# Fitting a minibinder between the strands of an iron-siderophore ABC transporter protein

A histidine marks the end of one of this site's strands, just past a run of leucine and valines. The target is the ATP-binding protein of a putative iron-siderophore ABC transporter from Tissierellia, possibly just one domain of it. All structures and binding effects here are computed rather than measured.

Target: MNHLDEPLNNLDMKHSVEIMKTLRRLVDELGKTVGLVVHDINFASCYSDYVVILNNGRIAKEGGVDEIINKEILEDIYKIEFNIQDIKNNRICVYY

Starting binder: PQFAILANEDDDEESEEEREEEIEKILKQIIKKSKGKPTIIIIIASDSDEEIAERVINYLYKFFKGSNDEDSIVARLPLN

The predicted pose of the binder on its target:
């Protein structure tokens, strides 16, 4: 029904990155605590301090980003293979 | 059947209250682990979990607003 109202994701990539960088600065420079929802695990892996994973209508796991972005934990939650790679100080989750 | 219950039921409110209490307990643990430090908390949700994700983010908002916390921002961003 409302699919005509949703823009293509590629049109928002630069905007999404700029928002995440701005939120990072609000925390790092202005002392704010920020909470937000994403669908892309790599935004969480790259920009968060703390992660909450929702799955099957419940909180499946929560913790510090370094604890949660972990091959064994993610494979247990999502039931697909994950490979975690460090690229220029970013932890990138590959699950394709 | 549940239709009579759904049409006029406080049971839906009680079930929702029990779910909210479980979410509150988990969120208090998250906030305690942050120890009040400036923090980005990211909630990872699929489309099928958007309803509970909204409840989690709204609880964080109410929790920080209720504590008169000028240093907290809770945002809902539709990220691609």

The 80-residue binder slots its first strand between two target strands, pairing with Val34 to Val38 on one side and Tyr50 to Leu54 on the other. Its second strand and both helices add further contacts. Each design is compared with the reference, the best design so far.

## 1. Glu50Phe

Glu50, in the binder's second helix, hydrogen-bonds to that histidine, the target's His39. The predicted effect of Glu50Phe is neutral for binding. The ring rests on target Val37 instead, apparently an even trade of a polar contact for a hydrophobic one. The reference stands.

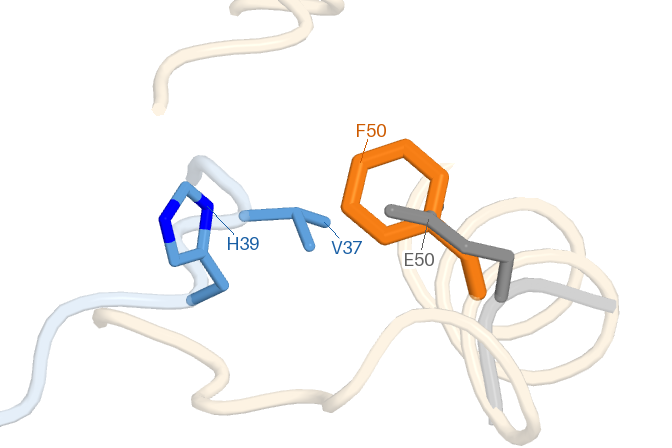
Glu50Phe near Val37 and His39, with the old side chain gray, the new one orange and target residues blue. The close-ups each come from a single predicted structure, whose polar contacts are dashed; a bond that most other predictions lack is treated as absent in the text.

## 2. Ala45Leu and Ser46Val

On the binder's first strand, Ala45 pairs with target Val38 and touches Leu54, while Ser46 grazes His39. With Ala45Leu and Ser46Val, the target is predicted to find a tighter partner. Leu45 adds contacts with target Val37 and His39; Val46 meets Asn55 and Tyr78 and pairs its backbone with Leu54 and Asn56. Fuller packing and a longer sheet probably both help. The two edits enter the reference together.

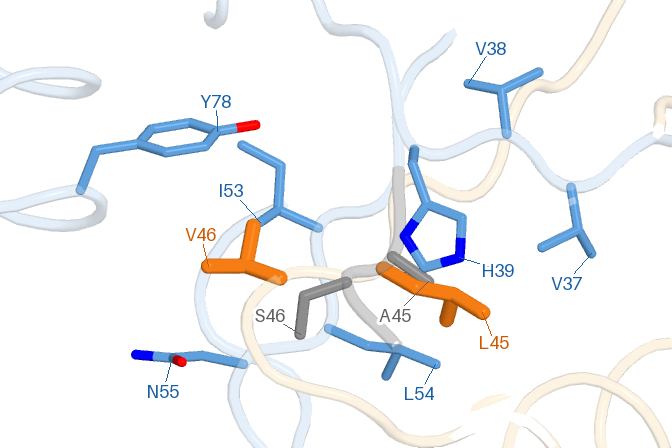
Ala45Leu and Ser46Val among the target's Val37, His39, Leu54, Asn55 and Tyr78.

## 3. Arg19Leu and Lys37Thr

The binder's Arg19, in the first helix, hydrogen-bonds to the backbone of target Gly57; its loop residue Lys37 only brushes Thr33. Arg19Leu with Lys37Thr does essentially nothing to predicted binding. Leu19 settles on target Leu54 and Ile59, perhaps offsetting the lost bond, and Thr37 stays marginal. Neither is kept.

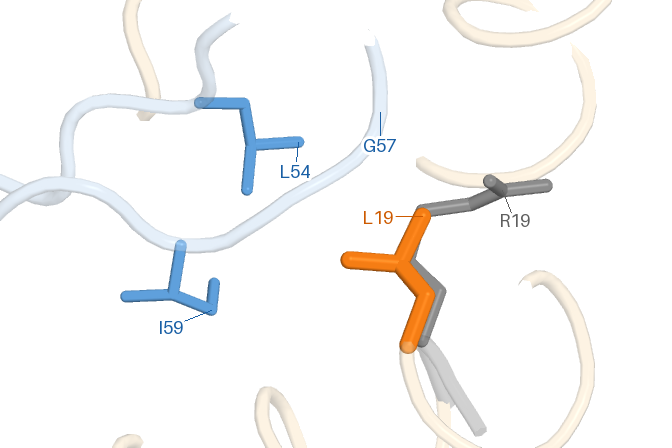
Arg19Leu beside the target's Leu54, Gly57 and Ile59.

## 4. Ile40Leu and Val56Ile

The binder's Ile40, on the first strand, nestles against target Leu23, Arg24, Val27 and Ser48, and its second-helix Val56 touches Leu54. For this variant, predicted binding strength shrinks. Both new residues keep those partners, though the binder's Arg19 loses Gly57. Leucine may suit a strand less well than β-branched isoleucine, but neither edit is tested alone.

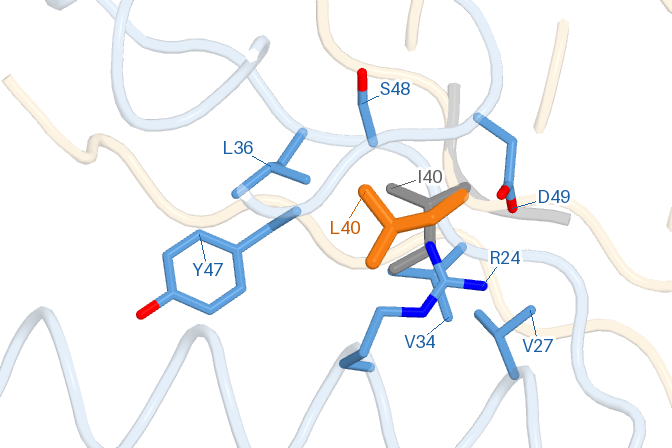
Ile40Leu with the target's Arg24, Val27, Val34 and Ser48.

## 5. Gln29His and Ile52Phe

Gln29, in the binder's first helix, has no steady partner; Ile52, in the second, lies on target Gly57. The predicted effect of the pair is strongly unfavorable. Phe52 adds target Leu54 and His29 grazes Glu62, while the binder's Arg19 and Val46 lose their hydrogen bonds to Gly57 and Asn56. The ring may be crowding that target loop.

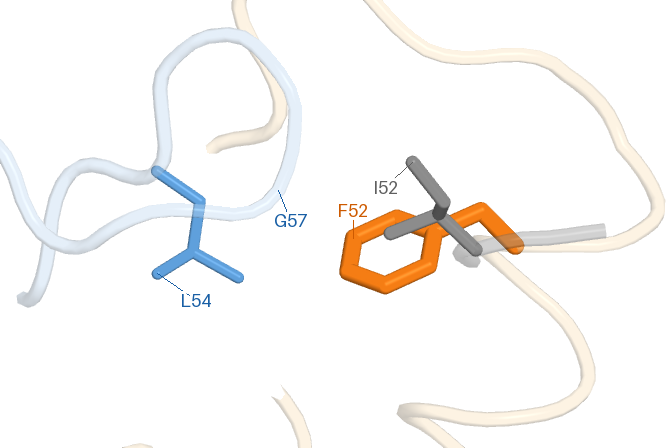
Ile52Phe next to the target's Leu54 and Gly57.

## 6. Glu22Tyr and Thr39Ser

The binder's first-helix Glu22 touches target Ile59. Its Thr39 starts the first strand, pairing with target Val34, hydrogen-bonding to Asp49 and touching Tyr50. Given both edits, the target should find a looser partner, the prediction says. Tyr22 still meets Ile59, but Ser39 loses the bond to Asp49. Threonine's methyl may help aim the hydroxyl, though the tyrosine could also be responsible.

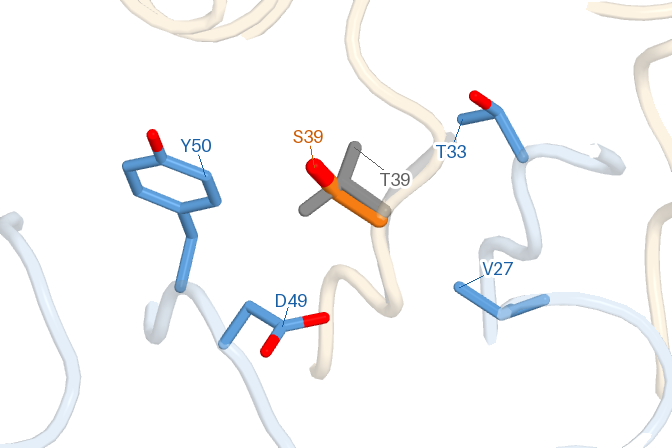
Thr39Ser near the target's Thr33, Asp49 and Tyr50.

## 7. Ile43Ala

Midway along the binder's first strand, Ile43 pairs with target Leu36 and Val38 and leans on Leu54. Ile43Ala reduces predicted binding. The pairing survives, but alanine no longer reaches Leu54, so backbone bonds here seem to need the support of a larger hydrophobic side chain.

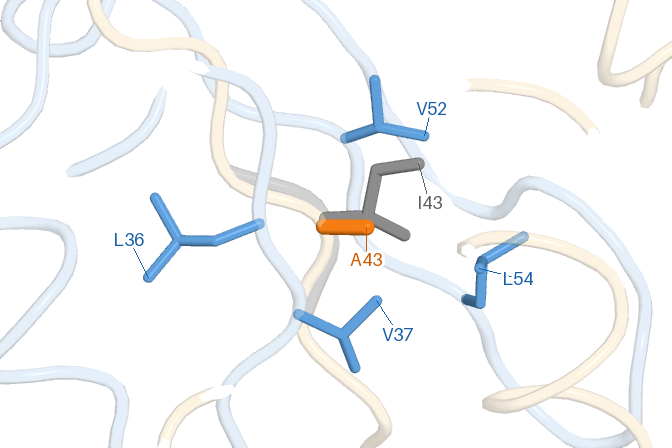
Ile43Ala among the target's Leu36, Val37, Val52 and Leu54.

## 8. Ile26Gln

From the binder's first helix, Ile26 covers target Val52, Ile59 and Glu62. For Ile26Gln, computed binding strength falls sharply. Glutamine retains only Ile59, and the binder's Arg19 ends up near the like-charged target Arg58. A polar amide is probably a poor cover for this largely hydrophobic patch.

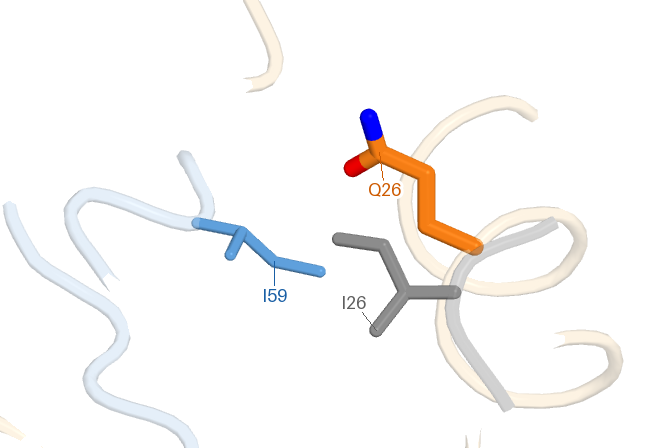
Ile26Gln by the target's Ile59, with the old binder laid onto the new pose.

## 9. Ile40Leu and Ile43Ala

These two binder isoleucines sit on the same strand, Ile40 against the target helix bearing Leu23 and Val27, and Ile43 against Leu54. The predicted effect of replacing both is unfavorable. Leu40 trades target Leu23 for Val34 and Tyr47, and Ala43 touches Val37 but misses Leu54. Ile43Ala alone could account for the decline.

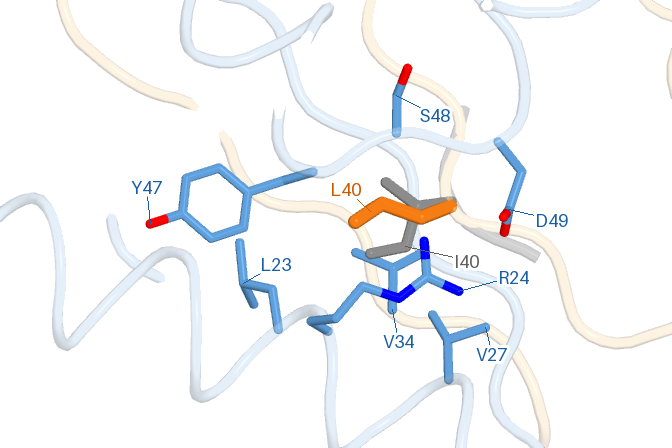
Ile40Leu with the target's Leu23, Val27, Val34 and Tyr47.

## 10. Ile41His

The binder's Ile41 pairs its backbone with target Val34 and Leu36. With histidine there, the target is predicted to find a far looser partner. The model cannot place this binder reliably, so no new contacts can be read. A polar ring may disrupt the strand on which the docking depends.

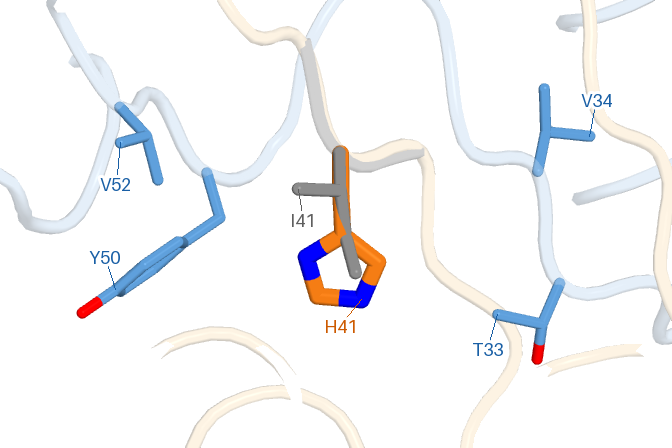
Ile41His near the target's Thr33, Val34, Tyr50 and Val52.

## 11. Glu22Arg and Pro38Arg

The binder's Glu22 touches target Ile59, and Pro38, just before the first strand, sits against Val27 and Gly31. The two arginines greatly reduce predicted binding, and again no trustworthy arrangement emerges. Losing proline's rigidity, or adding positive charge near target Arg58, might be the cause.

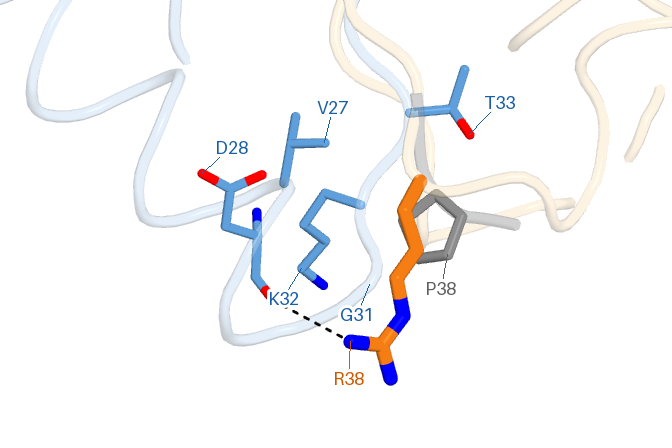
Pro38Arg beside the target's Val27, Asp28, Gly31 and Lys32.

## 12. Asp47Asn

Just after the binder's first strand, Asp47 makes only glancing contact with target Asn55 and Asn56. For Asp47Asn, predicted binding strength grows. Asn47 hydrogen-bonds to target Asn55, plausibly because an amide can donate as well as accept and costs less to desolvate than a carboxylate. This becomes the reference.

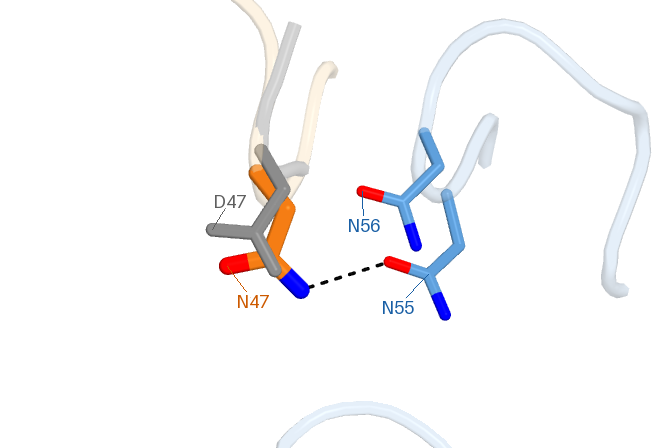
Asp47Asn facing the target's Asn55 and Asn56.

## 13. Ile42Thr and Leu79Lys

The binder's first-strand Ile42 lies among target Leu36, Val38, Ala44 and Ser48, and Leu79, near its C-terminus, touches His39. The predicted effect of the pair is favorable. Thr42 keeps the hydrophobic contacts and hydrogen-bonds to target Ser48, while Lys79 stays on His39. Satisfying the serine with a residue that is still β-branched is an attractive explanation, but lysine may contribute. Both are carried forward.

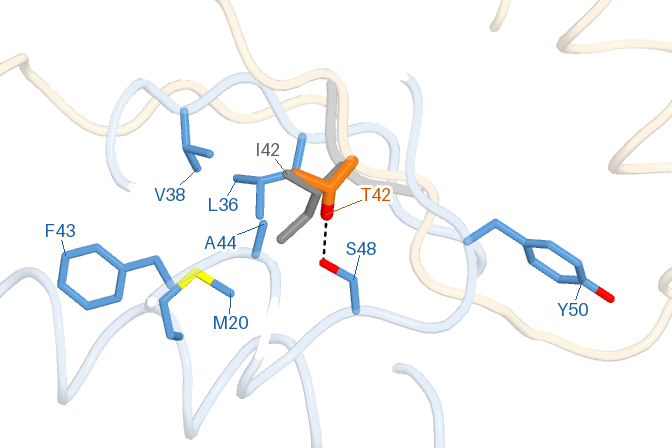
Ile42Thr among the target's Leu36, Val38, Ala44 and Ser48.

## 14. Asp11Tyr and Phe64Tyr

Asp11, in the binder's first helix, has no lasting target contact; Phe64, in the second, lies over target Gly35. With both tyrosines, the target is predicted to find a much looser partner. Tyr64 stays on Gly35 and Tyr11 finds no partner, while the binder's Thr39 loses its Asp49 bond and Ile40 loses Val34 and Leu36. These shifts do not readily explain so large a drop.

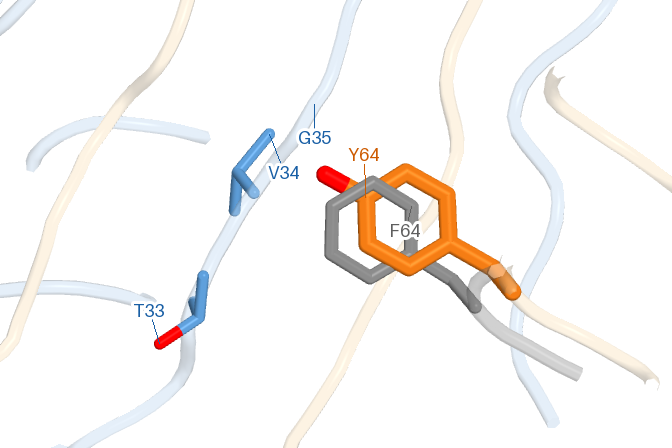
Phe64Tyr by the target's Thr33, Val34 and Gly35.

## 15. Ile43Ala and Ile44Val

The binder's Ile43 leans on target Leu54, and its neighbor Ile44 contacts Ala44, Val51 and Ile53. Trimming both reduces predicted binding. Ala43 again lets go of Leu54, while Val44 keeps target Ile53 and trades the others for Val38 and Ile41. The alanine probably suffices to explain this, leaving valine's effect open.

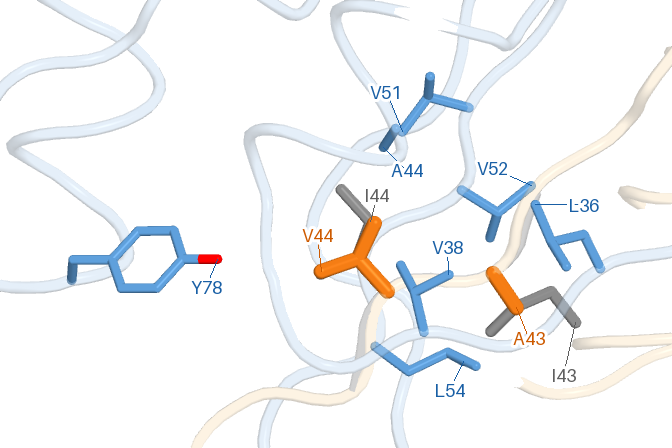
Ile43Ala and Ile44Val near the target's Val38, Ala44, Val51 and Leu54.

## 16. Asp11Tyr and Ile40Leu

The binder's Asp11 has no steady partner, whereas its Ile40 now touches target Val34 and Leu36 as well as Leu23, Arg24, Val27 and Ser48. For this variant, modelled binding strength declines. Leu40 keeps all these and adds target Tyr47, Tyr11 stays unengaged, and the binder's Thr39 loses its Asp49 bond. Every design with Leu40 has slipped, which suggests, without proving, that the strand prefers isoleucine.

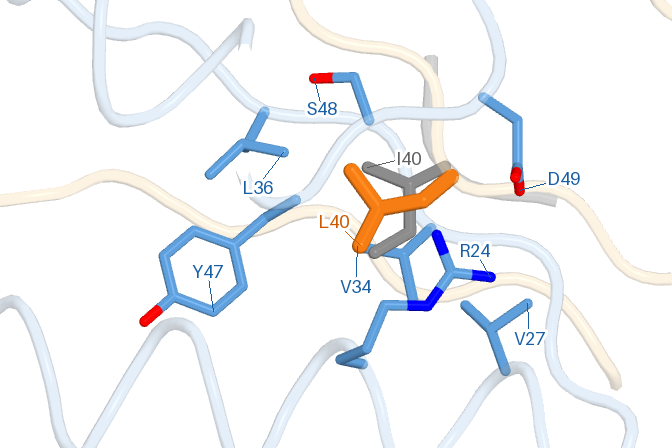
Ile40Leu with the target's Val27, Val34, Leu36 and Tyr47.

## 17. Ile26His

In the current reference, the binder's Ile26 rests on target Ile59 and Glu62. The predicted effect of Ile26His is unfavorable. Histidine keeps both contacts and hydrogen-bonds to Glu62, while the binder's Ile40 loses target Leu23 and Val34. As with glutamine, polarity seems to suit this patch poorly, and the new bond does not make up for it.

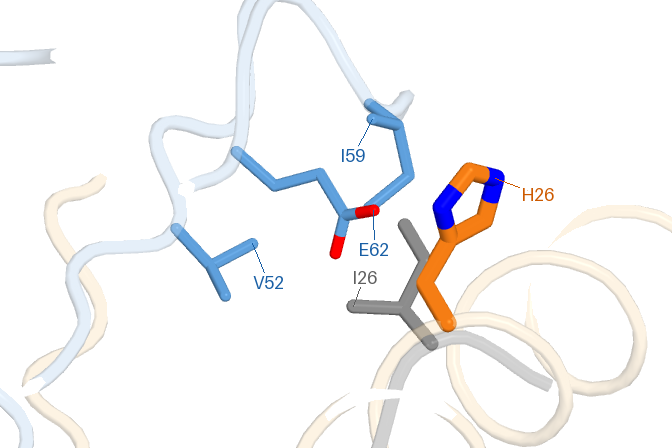
Ile26His against the target's Val52, Ile59 and Glu62.

## The best design

Design 13 is the best overall, carrying Ile42Thr, Ala45Leu, Ser46Val, Asp47Asn and Leu79Lys. Its predicted binding is far better than the starting binder's, and its interface is modelled with confidence.

Final binder: PQFAILANEDDDEESEEEREEEIEKILKQIIKKSKGKPTIITIILVNSDEEIAERVINYLYKFFKGSNDEDSIVARLPKN

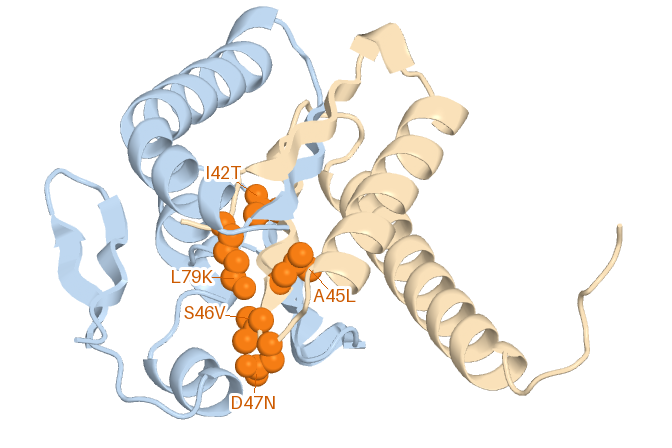
The final complex, with the target pale blue, the binder pale orange and the changed side chains as orange spheres.

## What this target wants

The predictions favor a binder strand, residues 39 to 46, that pairs with target strands on both sides and is rich in β-branched residues. They favor keeping isoleucine at binder positions 41 and 43 and, less certainly, Thr39 and Ile40. At the strand's far end, Leu45 and Val46 together improve packing and extend the pairing. Polar groups appear useful where a partner awaits: Asn47 for target Asn55, and probably Thr42 for target Ser48.

Away from the strand, the predictions favor hydrophobic isoleucine at binder position 26, over target Ile59, while positions 19 and 50 tolerated swapping a hydrogen bond for packing. They disfavor polar residues at 26, histidine at 41 and alanine at 43. Phe52, Tyr64 and arginines at 22 and 38 also warrant caution, although each appeared only alongside another edit.